The target was the uncharacterized 9.5 kDa protein in the HE65-PK2 intergenic region of Autographa californica nuclear polyhedrosis virus.

Target sequence: MSILKVVEACNLAHTFLKLGYLFRAKTCLDIALDNLELLRRKTNIKEVAVMLNKKTTECLQLKRKIDKKIAQRVLIKIYTIK

Starting minibinder sequence: DNEDLKIAIENALFALFVLLVIVKKSNMSKKEKKRIMKKIKKEIRIILKKYPGETDDEAEKKLKKYVD

Predicted starting complex, target first:
Amino acid sequence: MSILKVVEACNLAHTFLKLGYLFRAKTCLDIALDNLELLRRKTNIKEVAVMLNKKTTECLQLKRKIDKKIAQRVLIKIYTIK
Amino acid sequence: DNEDLKIAIENALFALFVLLVIVKKSNMSKKEKKRIMKKIKKEIRIILKKYPGETDDEAEKKLKKYVD
Repeated sequence: MSILKVVEACNLAHTFLKLGYLFRAKTCLDIALDNLELLRRKTNIKEVAVMLNKKTTECLQLKRKIDKKIAQRVLIKIYTIK
Repeated sequence: DNEDLKIAIENALFALFVLLVIVKKSNMSKKEKKRIMKKIKKEIRIILKKYPGETDDEAEKKLKKYVD
């Protein structure tokens, strides 16, 4: 079962986010989302699918937060270079 | 730090609760299900006791929330 890959990728994503490595954190969340999709395709248990979907939503929300931070970082860079 | 430990614990609990549901819904005998679920619940309780600032009572409440 690839559930451990989801756990490892989520843990690394939070570590990279804490350290300010936004692109690495985003890459880890993509890995977690890929493994969550693989698990959803393998399961026929509705309660497990609900739990996987909830974790997927959490990962997507965090990914969106990281995208906002990247956009903010680019905007600040443009204004400070000028 | 406490935030890194909290996140690691929560992700480990996610995995353990997924496994608990898989065993509960499996084709195993009722006797085998109870045995394996008991081991998984024991691991969940151990992990919950490691939660920063957590009392045993608070850990038991979280276990009940995740199981239910």

Every structure and every effect on binding described here was computed, not measured.

## Mutant 1: position 18

The first substitution was V to Y at position 18, in the binder's first helix, where valine packed against target I3 and M51. The model expected binding to hold about level, so the starting design stayed. Tyrosine kept target I3 and traded M51 for V48 and L52, suggesting that this hydrophobic patch could accommodate a ring without rewarding it.

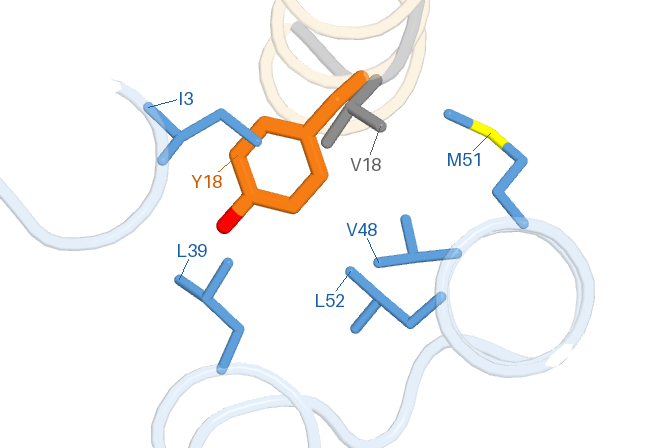
V to Y at position 18, with the old side chain gray, the new one orange, and target I3, L39, V48, M51 and L52 blue. The close-ups each come from a single predicted structure, whose polar contacts are dashed; only those that persist from model to model count as bonds in the text.

## Mutant 2: positions 1 and 22

D to S at position 1 came with I to L at position 22. The terminal D1 formed a salt bridge with target K18, while I22, in helix 1, grazed target I45 and V48. The pair left predicted binding much as it was and was not kept. The salt bridge disappeared and leucine settled against target V48, so losses and gains may have cancelled.

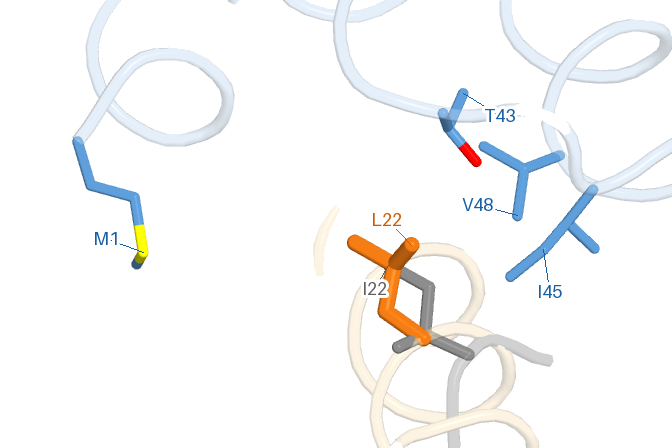
I to L at position 22, with target M1, T43, I45 and V48.

## Mutant 3: positions 14 and 17

Helix 1 received F to V at position 14 and F to L at position 17. F14 had rested on target I3 and K55, while F17 only brushed target M51. The substitutions greatly weakened predicted binding, and the binder could not be placed reliably. Losing the broad aromatic surface of F14 was a plausible cause, though neither change was tested alone.

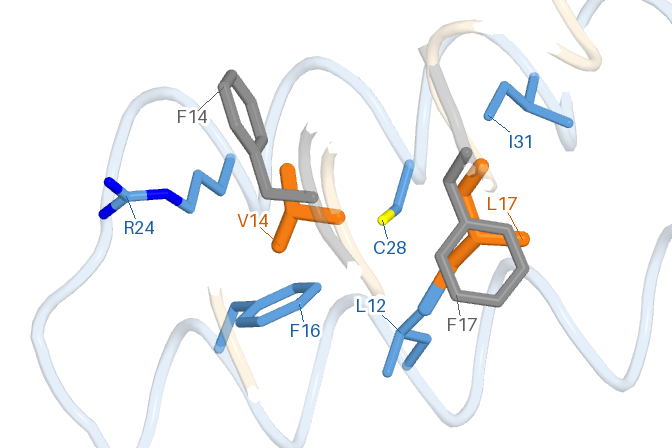
F to V at position 14 and F to L at position 17, with the old binder overlaid on the new pose beside target L12, F16, R24, C28 and I31.

## Mutant 4: positions 1 and 11

This mutant combined D to Y at position 1 with N to V at position 11. D1 had paired with target K18, and binder N11, in helix 1, had hydrogen-bonded to target N11 and K55. Relative to the best design so far, modelled binding fell, and no dependable pose emerged. Valine's side chain cannot hydrogen-bond, which may have mattered, but the tyrosine could also have contributed.

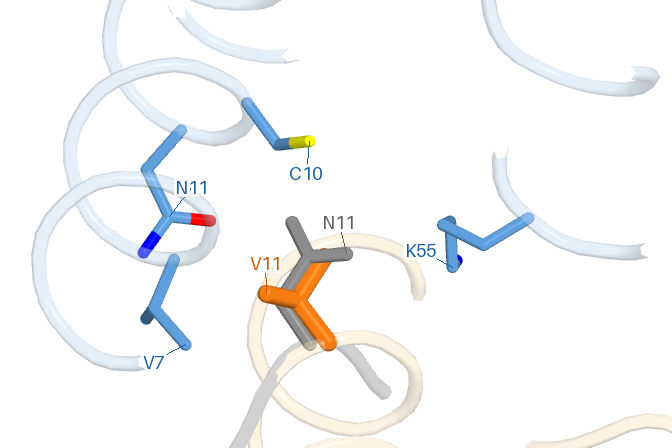
N to V at position 11, with target V7, C10, N11 and K55.

## Mutant 5: positions 11 and 14

N to Q at position 11 and F to D at position 14 altered both the hydrogen-bonding partner of target N11 and K55 and the ring lying on target I3 and K55. The model expected binding to fall sharply and found no convincing pose. Glutamine may have been too long, and aspartate probably suited the nonpolar target I3 poorly, but their effects could not be separated.

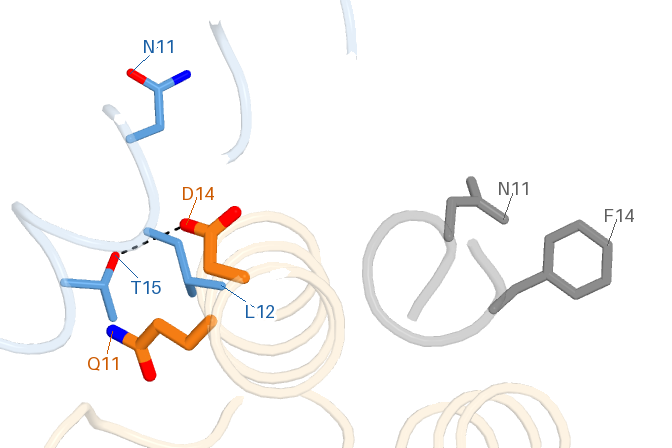
N to Q at position 11 and F to D at position 14, with the old binder overlaid on the new pose beside target N11, L12 and T15.

## Mutant 6: positions 22 and 25

Late in helix 1 came I to D at position 22 and K to F at position 25. I22 had skimmed target I45 and V48, and K25 had packed on I45. Their joint effect was to weaken predicted binding. Phenylalanine still met target I45 and aspartate remained marginal. Adding an acid and removing a base near target E47 may have been electrostatically unfavorable.

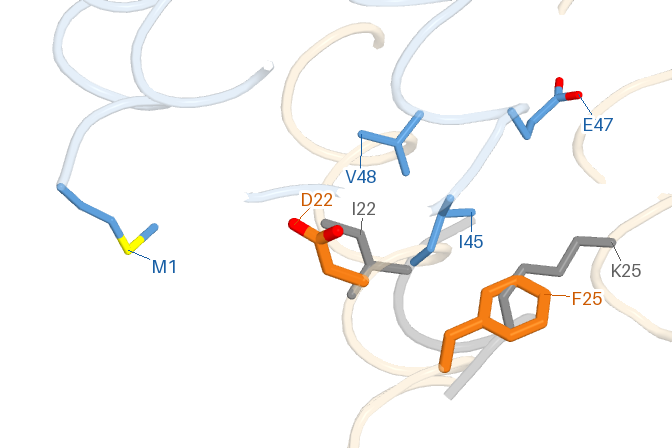
I to D at position 22 and K to F at position 25, with target M1, I45, E47 and V48.

## Mutant 7: positions 6 and 59

K to E at position 6, in helix 1, and A to I at position 59, in helix 3, replaced residues with no lasting target contact. They left computed binding essentially unchanged and were set aside. Neither new residue engaged the target, although, among other shifts, binder E10 came close to the like-charged target E58.

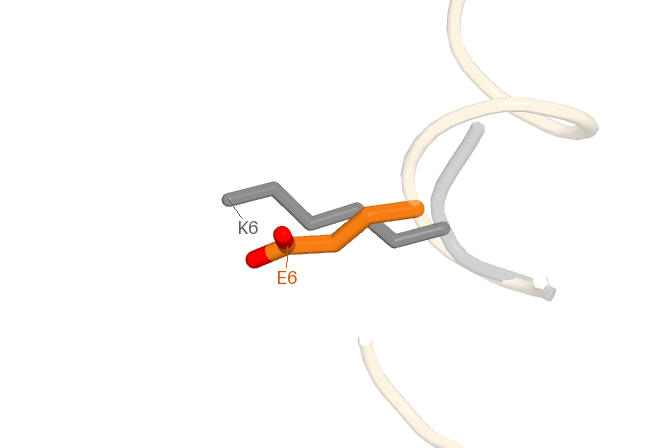
K to E at position 6, with no target residue near enough to draw.

## Mutant 8: positions 4 and 63

D to S at position 4 accompanied L to I at position 63. D4, in helix 1, had formed a salt bridge with target K18, whereas L63, in helix 3, had no stable target partner. Predicted binding improved, and this became the best design so far. Serine hardly reached target K18, but binder F14 and Y66 now packed on target M51. That packing may have outweighed the lost bridge, though neither substitution could be credited alone.

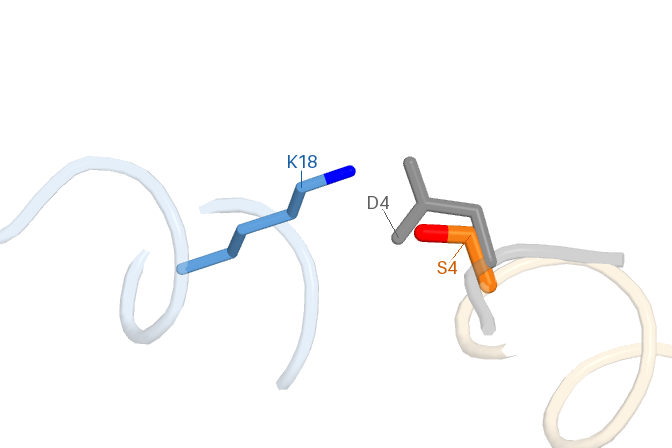
D to S at position 4, with target K18.

## Mutant 9: position 22

I to R at position 22 replaced a side chain that lightly touched target I45 and V48. The model expected binding to hold, and isoleucine stayed. Arginine made equally faint contact, suggesting a tolerant position at the rim of the interface.

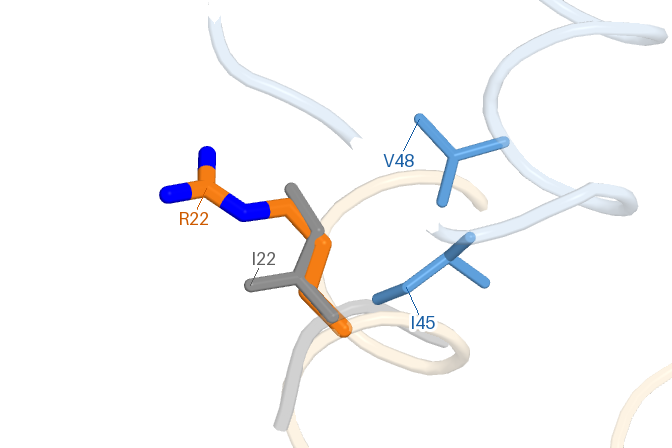
I to R at position 22, with target I45 and V48.

## Mutant 10: positions 18 and 25

V to D at position 18 was paired with K to H at position 25. V18 had packed on target I3 and M51, while K25 lay on target I45 and by now formed a salt bridge with E47. The effect was a severe weakening of predicted binding, with no trustworthy pose. Burying a charge in a hydrophobic patch was probably costly, though losing the lysine may also have hurt.

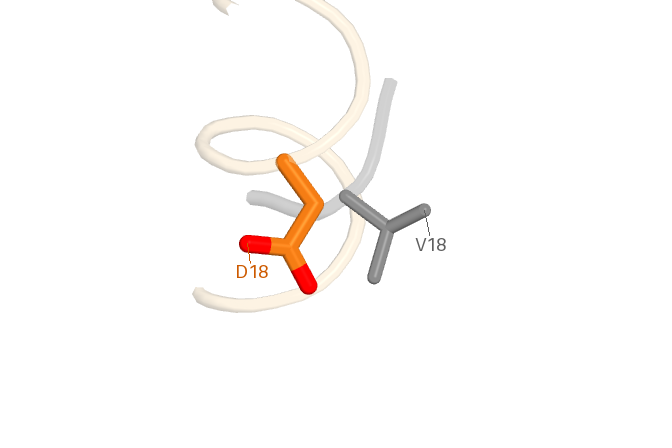
V to D at position 18, with the old binder overlaid on the new pose and no target residue near enough to draw.

## Mutant 11: positions 8 and 68

The substitutions were A to K at position 8, where helix 1 grazed target N11, and D to N at position 68, the unengaged final residue. They left modelled binding about the same and were dropped. Lysine scarcely touched target N11 and asparagine found no partner, so neither appeared to add anything.

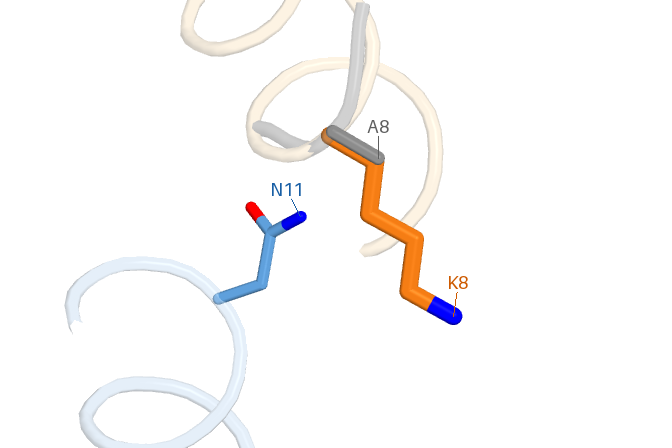
A to K at position 8, with target N11.

## Mutant 12: positions 1 and 61

D to S at position 1 returned, now with K to A at position 61. D1 had bridged to target K18, and K61, in helix 3, had no persistent target contact. Against the best design so far, predicted binding hardly moved, and neither change was kept. Serine hydrogen-bonded to target K18, perhaps standing in for the salt bridge.

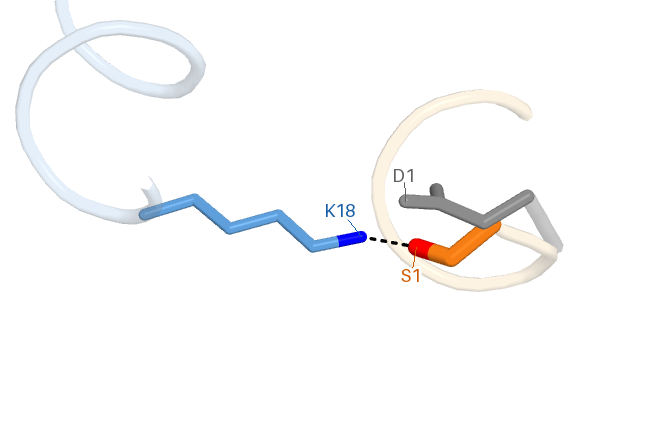
D to S at position 1, with target K18.

## Mutant 13: position 11

N to F at position 11 replaced the asparagine that hydrogen-bonded to target N11 and K55 and, in this design, also leaned on V7. The model expected binding to fall steeply and could not settle on a pose. This single substitution showed that the position mattered in itself. Together with the valine and glutamine mutants, it suggested a need for a short polar side chain.

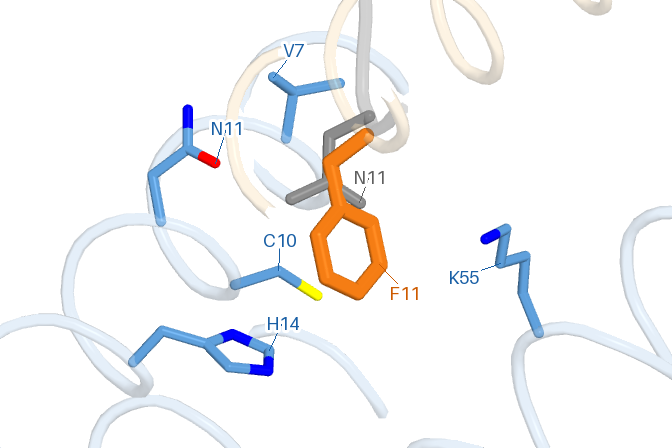
N to F at position 11, with target V7, C10, N11, H14 and K55.

## Mutant 14: positions 21 and 66

V to I at position 21, in helix 1, came with Y to V at position 66, in helix 3. Both old residues had packed on target M51, and V21 also on target V48. Predicted binding stayed roughly as it was, and the pair was not retained. Both M51 contacts vanished, though isoleucine kept target V48 and binder L19 reached target M1, possibly compensating.

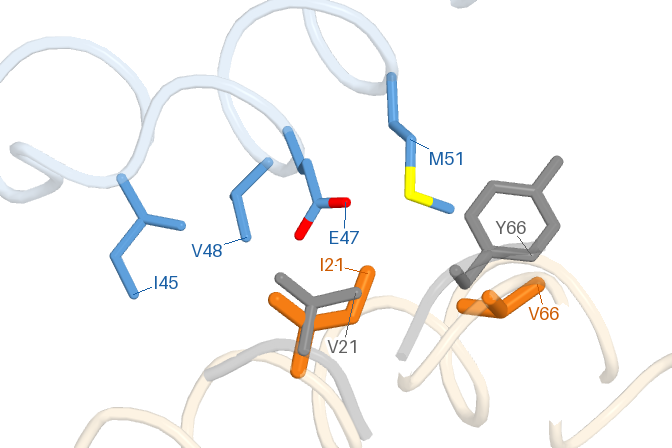
V to I at position 21 and Y to V at position 66, with target I45, E47, V48 and M51.

## Mutant 15: position 8

A to M at position 8 lengthened a side chain that only just reached target N11. It slightly strengthened predicted binding and was carried forward. Methionine packed against target N11, which the similarly long lysine had not done, so an uncharged, flexible chain may have fitted better.

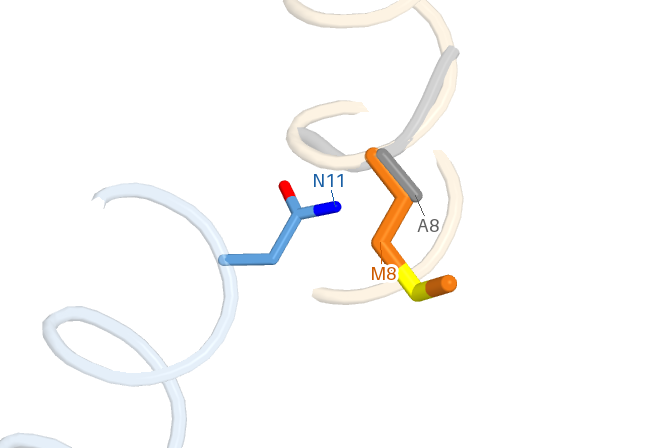
A to M at position 8, with target N11.

## Mutant 16: positions 54 and 60

E to K at position 54, in a loop, and E to D at position 60, in helix 3, changed residues without regular target contacts. Compared with the best design so far, the mutant did essentially nothing to computed binding and was discarded. Both positions stayed unengaged, and some packing on target N11 and M51 lapsed without evident cost.

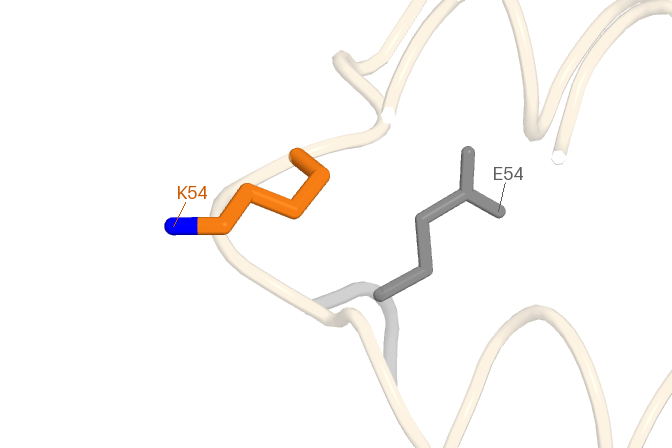
E to K at position 54, with the old binder overlaid on the new pose and no target residue near enough to draw.

## Mutant 17: positions 10 and 27

E to S at position 10, in helix 1, was combined with N to G at position 27, in the following loop. Neither old residue consistently touched the target. The model expected binding to rise, and both substitutions were kept. The new residues also stayed clear, but binder V21 packed on target E47 and binder Y66 hydrogen-bonded to it, while binder M8, K25 and Y66 lost their respective contacts with target N11, E47 and M51. Less repulsion from target E58 or a more flexible loop might have helped, but the contacts gave no clear explanation.

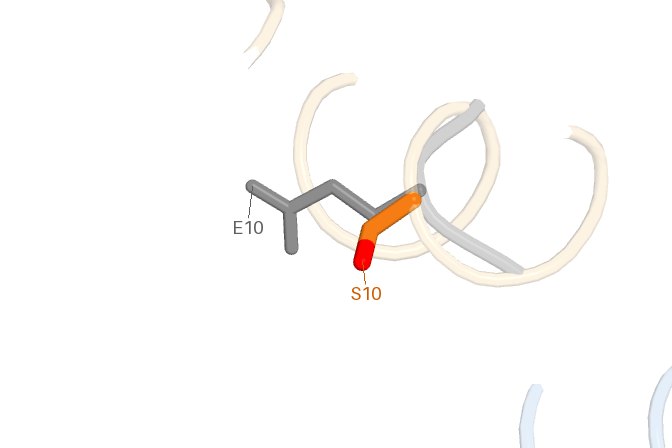
E to S at position 10, with no target residue near enough to draw.

## The final design

Mutant 17 was the best overall, carrying S4, M8, S10, G27 and I63. Its predicted binding was far better than that of the starting design, and its interface was modelled with moderate confidence.

Final sequence: DNESLKIMISNALFALFVLLVIVKKSGMSKKEKKRIMKKIKKEIRIILKKYPGETDDEAEKKIKKYVD

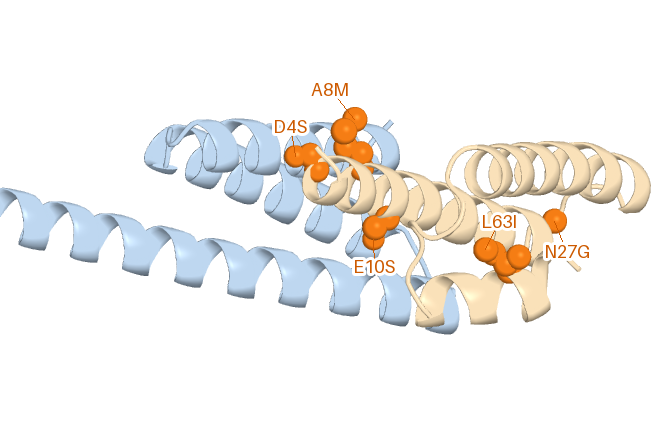
The whole final complex, with the target pale blue, the binder pale orange and the side chains that differ from the start as orange spheres.

## What the target wanted

The predictions favored a binder whose first helix carried the interface, with a mostly polar stretch followed by a hydrophobic one. At the polar end, they favored asparagine at binder position 11, hydrogen-bonding to target N11 and K55, and slightly preferred methionine at position 8. Binder S4 and I7 met target H14, and the salt bridges to target K18 appeared dispensable.

Farther along, the predictions favored an aromatic ring at binder position 14 and hydrophobic side chains at 18 and 21, together covering target I3, V48 and M51, with lysine at 25 against target I45. Positions 18 and 21 tolerated larger side chains, and position 22 accepted leucine or arginine.

The clearest thing to avoid was a bulky ring at position 11. On the less certain evidence of paired substitutions, the predictions also disfavored valine or glutamine there, shrinking F14, replacing K25, and placing aspartate at positions 14, 18 or 22.